The target is the transcription regulator PadR N-terminal domain-containing protein from Actinomycetes.

Target sequence: MTAPTLDVLEVLVRALQEGEELYGWAIIKSTGRAGPTVYKVLDRLEAAKMIKGRWEVLPEGEPGPPRRFYTLTGEGALAARELLAERRPSAFQPRPAFGFAPLAWLSMLLPGGTR

Starting antibody Fv, numbered sequentially along each chain: VH: QVQLVQSGAEVKKPGSSVKVSCKASGYTFTRYITHWVRQAPGQGLEWMGEIYLRFDQIDYNQRFKGRVTITADESTSTAYMELSSLRSEDTAVYYCARDNPKKMPPLDIWGQGTLVTVSS VL: DIVMTQTPLSLSVTPGQPASISCRSSQSLVDYYGNNLLHWYLQKPGQSPQLLIYEASYRASGVPDRFSGSGSGTDFTLKISRVEAEDVGVYYCMQSLQTPDTFGQGTKLEIK

This is the structural model for those sequences.
């Protein structure tokens, strides 16, 4: 399990906890990973049935385009939470009030992404 | 009444720093990306960077590497942009703008702009 | 960085006449799903920029239908079917495919 894969899983677990589906571009922005990297991870997770994708069905007259949304499957959610509890204890770190944070440093090191 | 309200105009000497604030209201600040964009007099728009507090992501235009710092305070729904080692070429209007990462359109609401004048 | 090139840089239009502005990118703006991440903004005199068109062809809320966008890949066009006095200002294209987000140089529209 690679670091980009763990990043994507962490984002999807948080989205699930908040009752949300995310589309690929939102996952790119949320992980700070490059687009091609994120899309490869999503393809692998979908093939492994850890996530499922669906195309948005827009109401008539609603401006498009439709988005492809991703959510964890039931089995994927259990596996992702277990893996993240083992591999990502830093997910429980408190956020600093003054704008100096481990994630701030990571954002400075991570490349901008293709959406 | 979604809005972004920025701090007032500033006059600075070369070599000093400036910190511009951008207070958000009418929406959940942490769920949106806040961008910083500047515009020199009579010139076009230049993207400086962005912050996404929900996932602790910050990204900078490498053109400003080492001089720009973007921060935010969740409790006051306020983003900040600090530019150090100011030069006369940094004279510009500085804008904040929001981006909804879950829906389009990007940069749909802009602050009123903050004029920063750098003069010797 | 993706370079955005607008033409013309200035145009003067009689009220009621059409206007057309071109934007070209140094590389394709098509994302993984086939969407064009190209957007148009208007900055009226003394104001902040305002969004007109997103993803090449979708009008933002409240934008009159005389504004339309088209194009794909590297070539994009903003059209105003009948220019009105309130349309004066500087028009910018912007790409959001990859950071840094980059803008065209701007096209100043004036009424003659």
């Amino acid at each position: 399990m690679t670091a980009p894969t763990l990043d994507v899983l962490e984002v999807l677990v948080r989205a699930l906890q908040e009752g949300e589906e995310l589309y690929g571009w939102a996952i790119i922005k949320s992980t700070g990973r490059a687009g091609p990297t994120v899309y490869k991870v999503l393809d692998r997770l979908e093939a492994a049935k850890m996530i499922k994708g669906r195309w948005e069905v827009l109401p008539e007259g609603e401006p498009g385009p439709p988005r492809r949304f991703y959510t964890l499957t039931g089995e994927g959610a259990l596996a992702a939470r277990e893996l993240l509890a083992e591999r990502r204890p830093s997910a429980f770190q408190p956020r600093p009030a003054f704008g100096f944070a481990p994630l701030a440093w990571l954002s400075m090191l991570l490349p901008g992404g293709t959406r | 009444q979604v809005q972004l309200v920025q701090s007032g105009a500033e006059v600075k000497k070369p070599g000093s720093s400036v910190k511009v604030s951008c207070k958000a209201s009418g929406y959940t600040f942490t769920r949106y990306i806040t961008h910083w964009v500047r515009q020199a007099p009579g010139q076009g728009l230049e993207w400086m960077g962005e912050i996404y507090l929900r996932f602790d992501q910050i990204d900078y235009n490498q053109r400003f590497k080492g001089r720009v710092t973007i921060t935010a305070d969740e409790s006051t729904s306020t983003a900040y942009m600090e530019l150090s080692s100011l030069r006369s070429e940094d004279t510009a209007v500085y804008y904040c703008a929001r981006d909804n990462p879950k829906k389009m359109p990007p940069l749909d609401i802009w602050g009123q702009g903050t004029l920063v004048t750098v003069s010797s | 960085d993706i370079v955005m090139t607008q033409t013309p840089l200035s145009l003067s239009v009689t009220p009621g006449q059409p206007a057309s502005i071109s934007c070209r990118s140094s590389q394709s703006l098509v994302d993984y799903y086939g969407n064009n991440l190209l957007h148009w903004y208007l900055q009226k005199p003394g104001q902040s920029p305002q969004l007109l068109i997103y993803e090449a062809s979708y009008r933002a809320s409240g934008v009159p239908d005389r504004f339309s966008g088209s194009g794909s890949g590297t070539d994009f066009t903003l059209k105003i079917s009948r220019v009105e006095a309130e349309d004066v200002g500087v028009y910018y294209c912007m790409q959001s495919l990859q950071t840094p987000d980059t803008f065209g140089q701007g096209t100043k529209l004036e009424i003659k």

All structures and binding changes here come from computational prediction, and none is measured in the lab.

The first variant is heavy Q57->S in CDR-H2, where the glutamine rests against target S30. It is predicted to bind more weakly than the start, which remains the reference. Serine hydrogen-bonds to the backbone of target K29, but the S30 contact goes, and heavy Y52 loses its packing against both target residues. The longer side chain may help seat this loop.

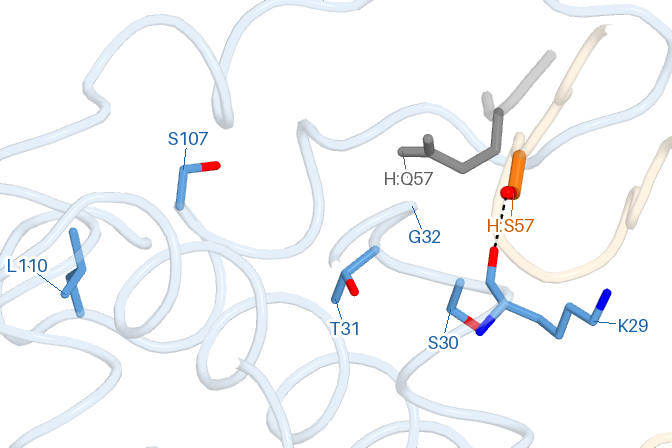
Heavy Q57->S near target K29, S30 and T31, with the old side chain gray, the new one orange and target residues blue. Each close-up shows one of several predicted models, with close polar atoms joined by dashes; the text goes by what most predictions agree on, which may be fewer bonds.

Heavy L107->I changes a CDR-H3 residue that has no lasting contact with the target. The substitution is predicted to be advantageous, and this variant becomes the reference. Isoleucine makes no lasting contact either, so the contacts do not explain the gain. An indirect effect of its branching on loop shape is possible.

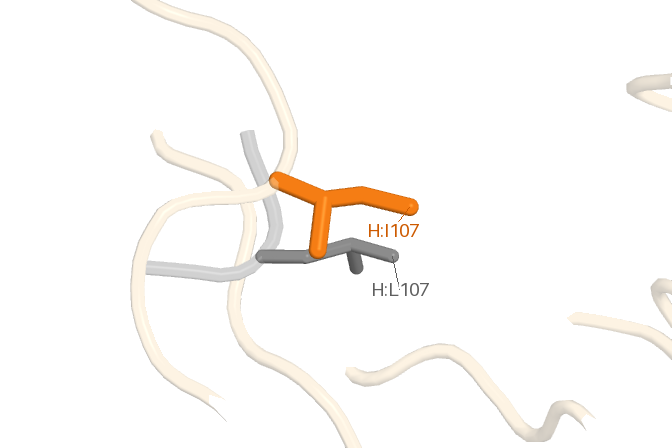
Heavy L107->I, with no target residue close enough to draw.

Heavy K103->V replaces a CDR-H3 lysine that only grazes target Y23. By the score, it is inferior to the reference. Valine brushes target Y23 and R67 without engaging either, and a short, branched side chain may suit this part of the loop less than a flexible, polar one.

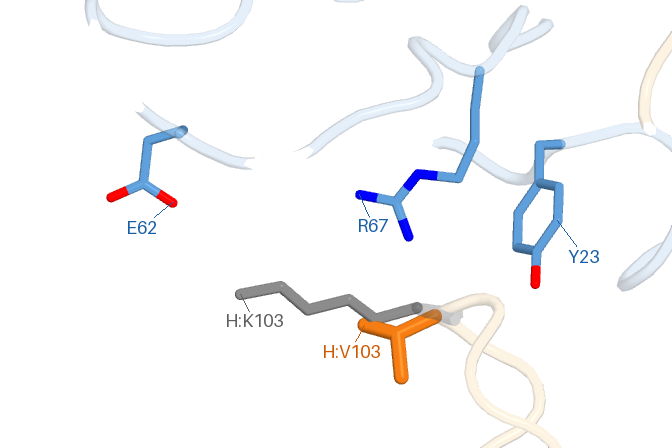
Heavy K103->V beside target Y23, E62 and R67.

In the same loop, heavy P101->W replaces a proline lying against target W25. The change is predicted to destabilize the complex and is dropped. Tryptophan keeps that contact, and backbone hydrogen bonds appear from it to target Y23 and from heavy K103 to target R67. These gains do not explain the result; losing proline's rigidity may outweigh them.

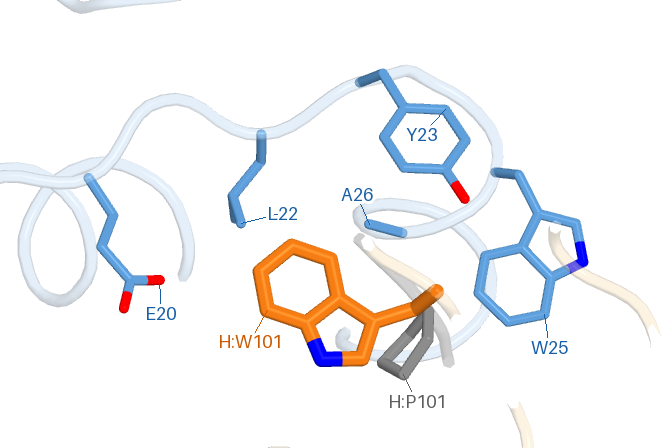
Heavy P101->W with target L22, Y23, W25 and A26.

Heavy R54->K and Q57->R come together in CDR-H2. R54 forms salt bridges with target E18 and E20 and a backbone hydrogen bond to target R14, while Q57 touches target S30 and bonds to its backbone. The pair is predicted to be damaging and is not kept. Lysine retains both bridges, and the new arginine reaches target S30 and T31. However, the R14 bond disappears, as does the bridge from heavy R31 to target E18. Those losses may matter, but neither substitution can be blamed alone.

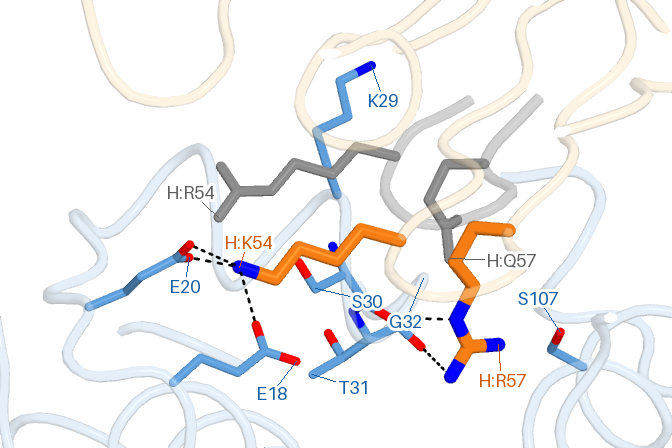
Heavy R54->K and Q57->R near target E18, E20, S30 and T31.

Heavy M104->E alters a CDR-H3 methionine that leans on target R67. Weaker binding is predicted, so methionine stays. Although glutamate could in principle pair with arginine, it finds no stable partner, apparently giving up the packing for nothing in return.

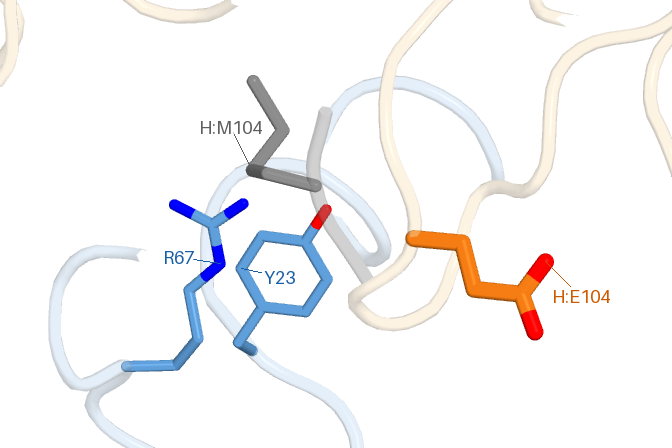
Heavy M104->E beside target Y23 and R67.

The next variant combines heavy I33->W in CDR-H1 with heavy D99->W in CDR-H3, positions that touch target K29 and W25 respectively. It is far inferior by the score and is discarded. The antibody cannot be placed reliably on the target, so no new contacts can be described. Two bulky rings may overcrowd the interface.

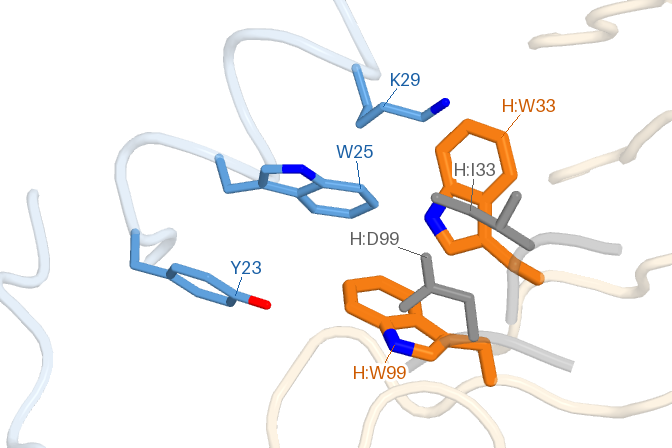
Heavy I33->W and D99->W with target Y23, W25 and K29.

Heavy R54->S changes just the arginine that bridges target E18 and E20. This is predicted to destabilize the complex, and the reference stands. Serine preserves the backbone bond to target R14 but neither bridge, and heavy R31 also lets go of E18. A new bridge from heavy D56 to target R95 seems insufficient to compensate, suggesting that the acidic patch matters.

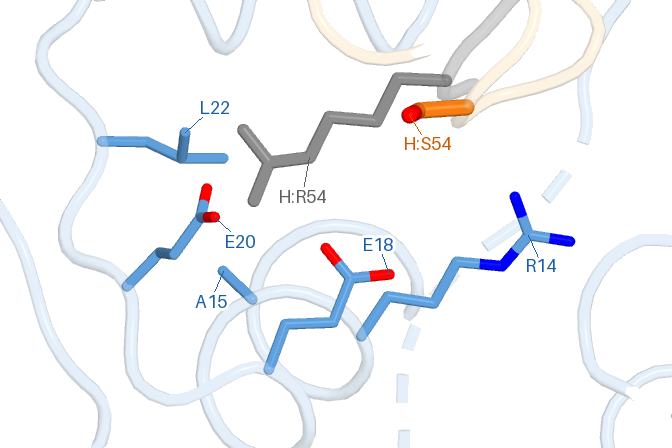
Heavy R54->S near target R14, E18 and E20.

Heavy R54->D, at that same bridging position, is paired with light N35->W, where the CDR-L1 asparagine touches target P65. The variant is predicted to bind more weakly and is set aside. The antibody shifts on the target, with aspartate bridging to target R14 and tryptophan covering target P65 and P66. Losing the glutamate bridges is a plausible cost, though the two substitutions are not separated.

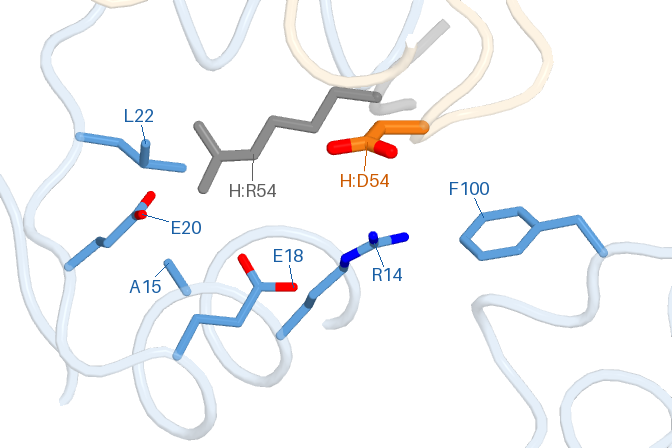
Heavy R54->D among target R14, E18, E20 and L22.

Heavy R31->K in CDR-H1 accompanies heavy K102->E in CDR-H3. R31 pairs with target E18 and E20, and K102 both touches and pairs with E20. Together they are predicted to be damaging, and neither is carried forward. The new lysine bridges only to E20, while the new glutamate sits close to that same negative charge. Lost attraction and added repulsion could both contribute.

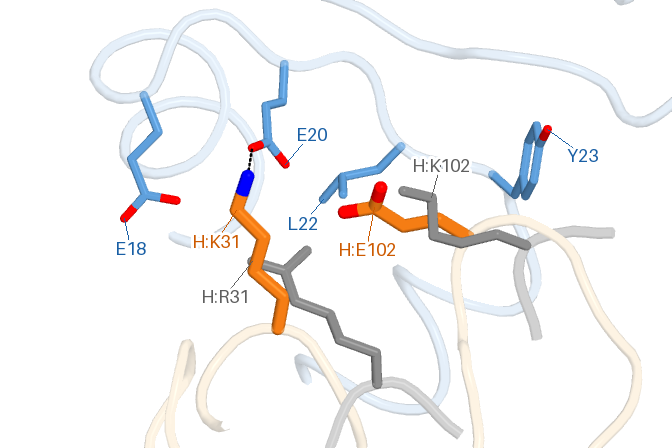
Heavy R31->K and K102->E around target E18 and E20.

Heavy K102->N puts a neutral amide in place of the lysine paired with target E20. This variant is predicted to bind more tightly and becomes the reference. Asparagine hydrogen-bonds to target E20 and the backbones of E21 and Y23, and nestles against L22, Y23 and A26. Heavy P101 also gains contact with target A26 and K29. A compact polar group fitted to the target loop appears to be worth more than the salt bridge.

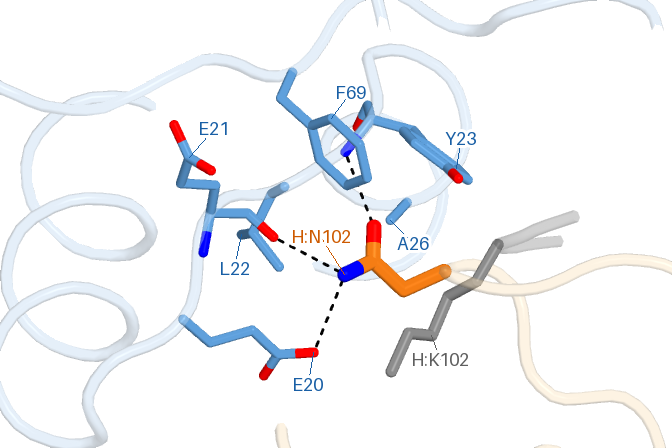
Heavy K102->N with target E20, E21, L22, Y23 and A26.

Heavy D99->T and P106->A change two CDR-H3 residues that lack persistent target contacts in the current reference. The combination is predicted to stabilize the complex, and both are carried forward. Threonine and heavy I33 now pack against target W25, while alanine makes no lasting contact. Heavy Q57 and P101 gain hydrogen bonds to target T31 and Y23 respectively, although heavy P101 leaves target A26 and heavy M104 leaves target R67. Better packing around W25 may explain the gain, but the credit belongs to the pair.

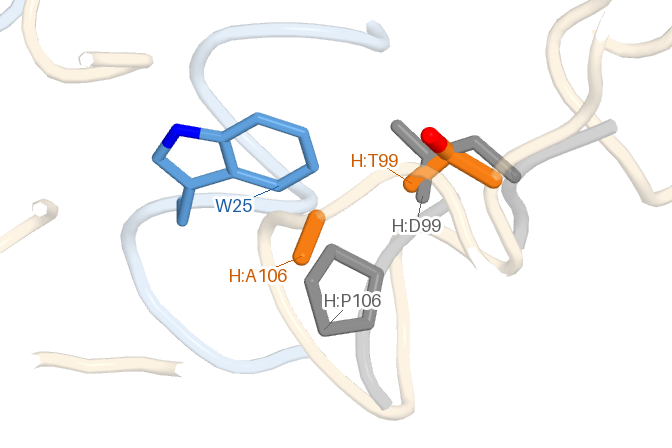
Heavy D99->T and P106->A with target W25.

Heavy E50->Y in CDR-H2 is combined with heavy N102->Y. E50 forms a salt bridge with target K29, and N102 holds the target loop from E20 to Y23. The pair is predicted to be tolerated, with no clear change, so the reference is retained. Heavy Y50 lies against target K29 and bonds to its backbone, while heavy Y102 keeps only the E20 hydrogen bond. A gain at one site might offset a loss at the other.

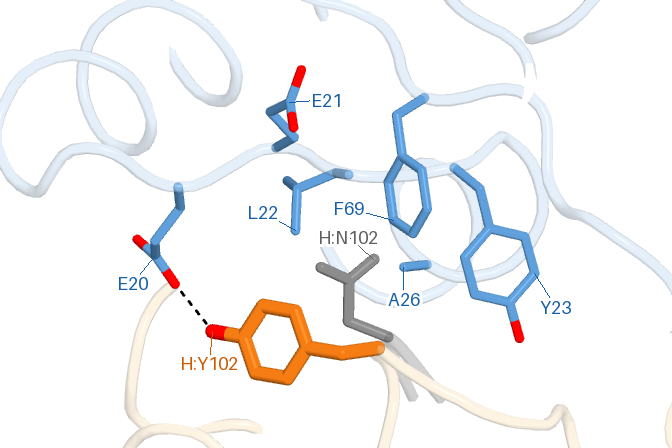
Heavy N102->Y near target E20, E21, L22 and Y23.

Heavy D56->F changes a CDR-H2 residue with no regular target partner. It is about level with the reference by the score and is not adopted. Phenylalanine reaches target P102, but heavy R54 now sits near the like-charged target R14. The added contact may be too peripheral to help, or offset by repulsion.

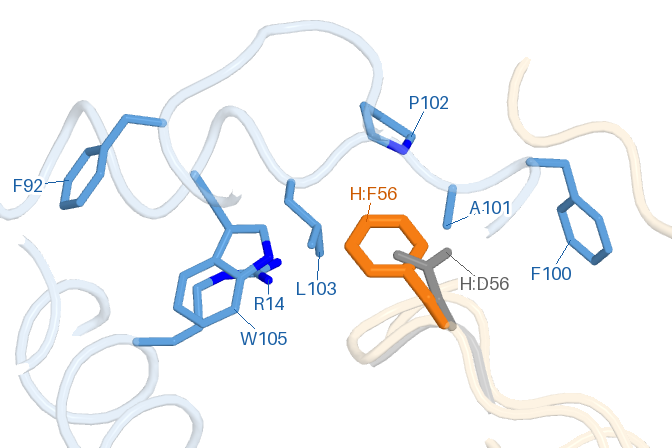
Heavy D56->F with target R14, F100 and P102.

Heavy P101->W is now made in the updated reference, where proline touches target W25 and bonds through its backbone to target Y23. The substitution is predicted to be damaging, so proline stays. Tryptophan trades those contacts for target E20 and L22, and heavy N102 loses its hold on target E20 and A26. Since tryptophan is inferior in two backgrounds with different contacts, proline probably contributes through loop shape.

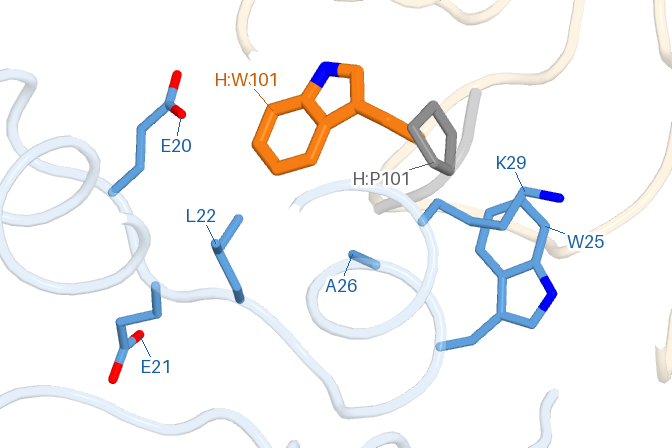
Heavy P101->W among target E20, L22, W25 and A26.

Heavy E50->R and N102->P replace the partner of target K29 and the asparagine bonded to target E20, E21 and Y23. This variant is predicted to bind far more weakly and is rejected. Arginine brings positive charge against K29, while proline, which cannot donate hydrogen bonds, only skims target Y23 and F69. Heavy P101 also loses target W25. Repulsion and a disrupted loop are both plausible causes.

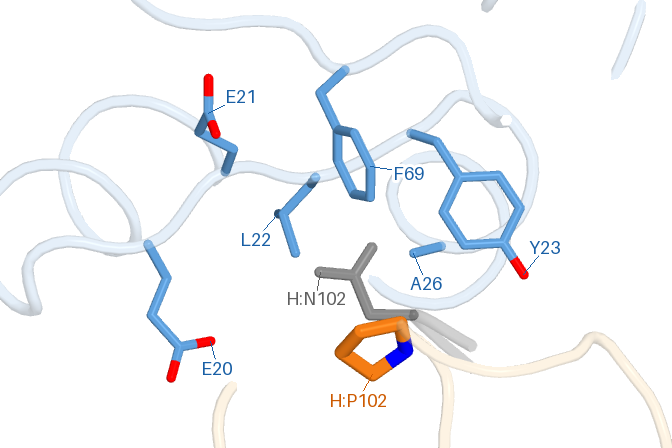
Heavy N102->P near target E20, Y23 and F69.

The best design carries heavy D99->T, K102->N, P106->A and L107->I, all in CDR-H3. It is far superior to the start by the score, and its interface is modelled with confidence.

Final sequence: VH: QVQLVQSGAEVKKPGSSVKVSCKASGYTFTRYITHWVRQAPGQGLEWMGEIYLRFDQIDYNQRFKGRVTITADESTSTAYMELSSLRSEDTAVYYCARTNPNKMPAIDIWGQGTLVTVSS VL: DIVMTQTPLSLSVTPGQPASISCRSSQSLVDYYGNNLLHWYLQKPGQSPQLLIYEASYRASGVPDRFSGSGSGTDFTLKISRVEAEDVGVYYCMQSLQTPDTFGQGTKLEIK

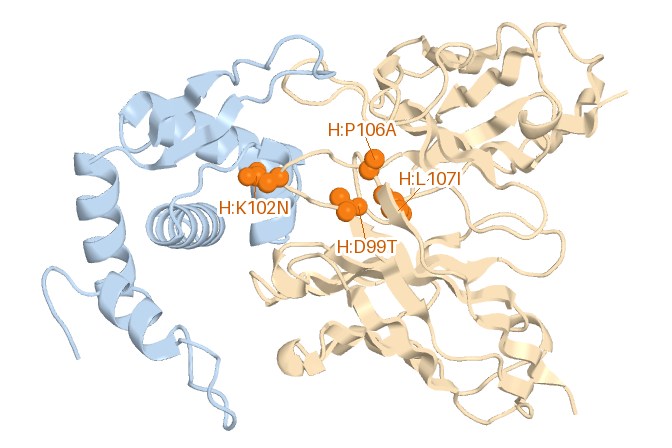
The whole final complex, with the target pale blue, the antibody pale orange and side chains that differ from the start as orange spheres.

Against this target, the predictions favor a compact hydrogen-bonding asparagine at heavy 102 for the target's E20 to Y23 loop, and modest side chains around target W25, supplied by heavy I33, T99, P101 and P105. They also favor arginines at heavy 31 and 54 facing target E18 and E20, and glutamine at heavy 57 beside target S30. Heavy E50 complements target K29, although tyrosine is tolerated there in one paired variant.

The unchanged light chain supplies much of the remaining modelled interface. Its aromatic Y32 and Y33 meet target Y39, its Y58 lies along target P63 to P65, and its E55 pairs with target R67, though none of these positions is varied. The predictions argue against tryptophan at heavy 101 or at heavy 33 and 99 together, valine at heavy 103, glutamate at heavy 104, and combinations that put like charges beside target E20 or K29.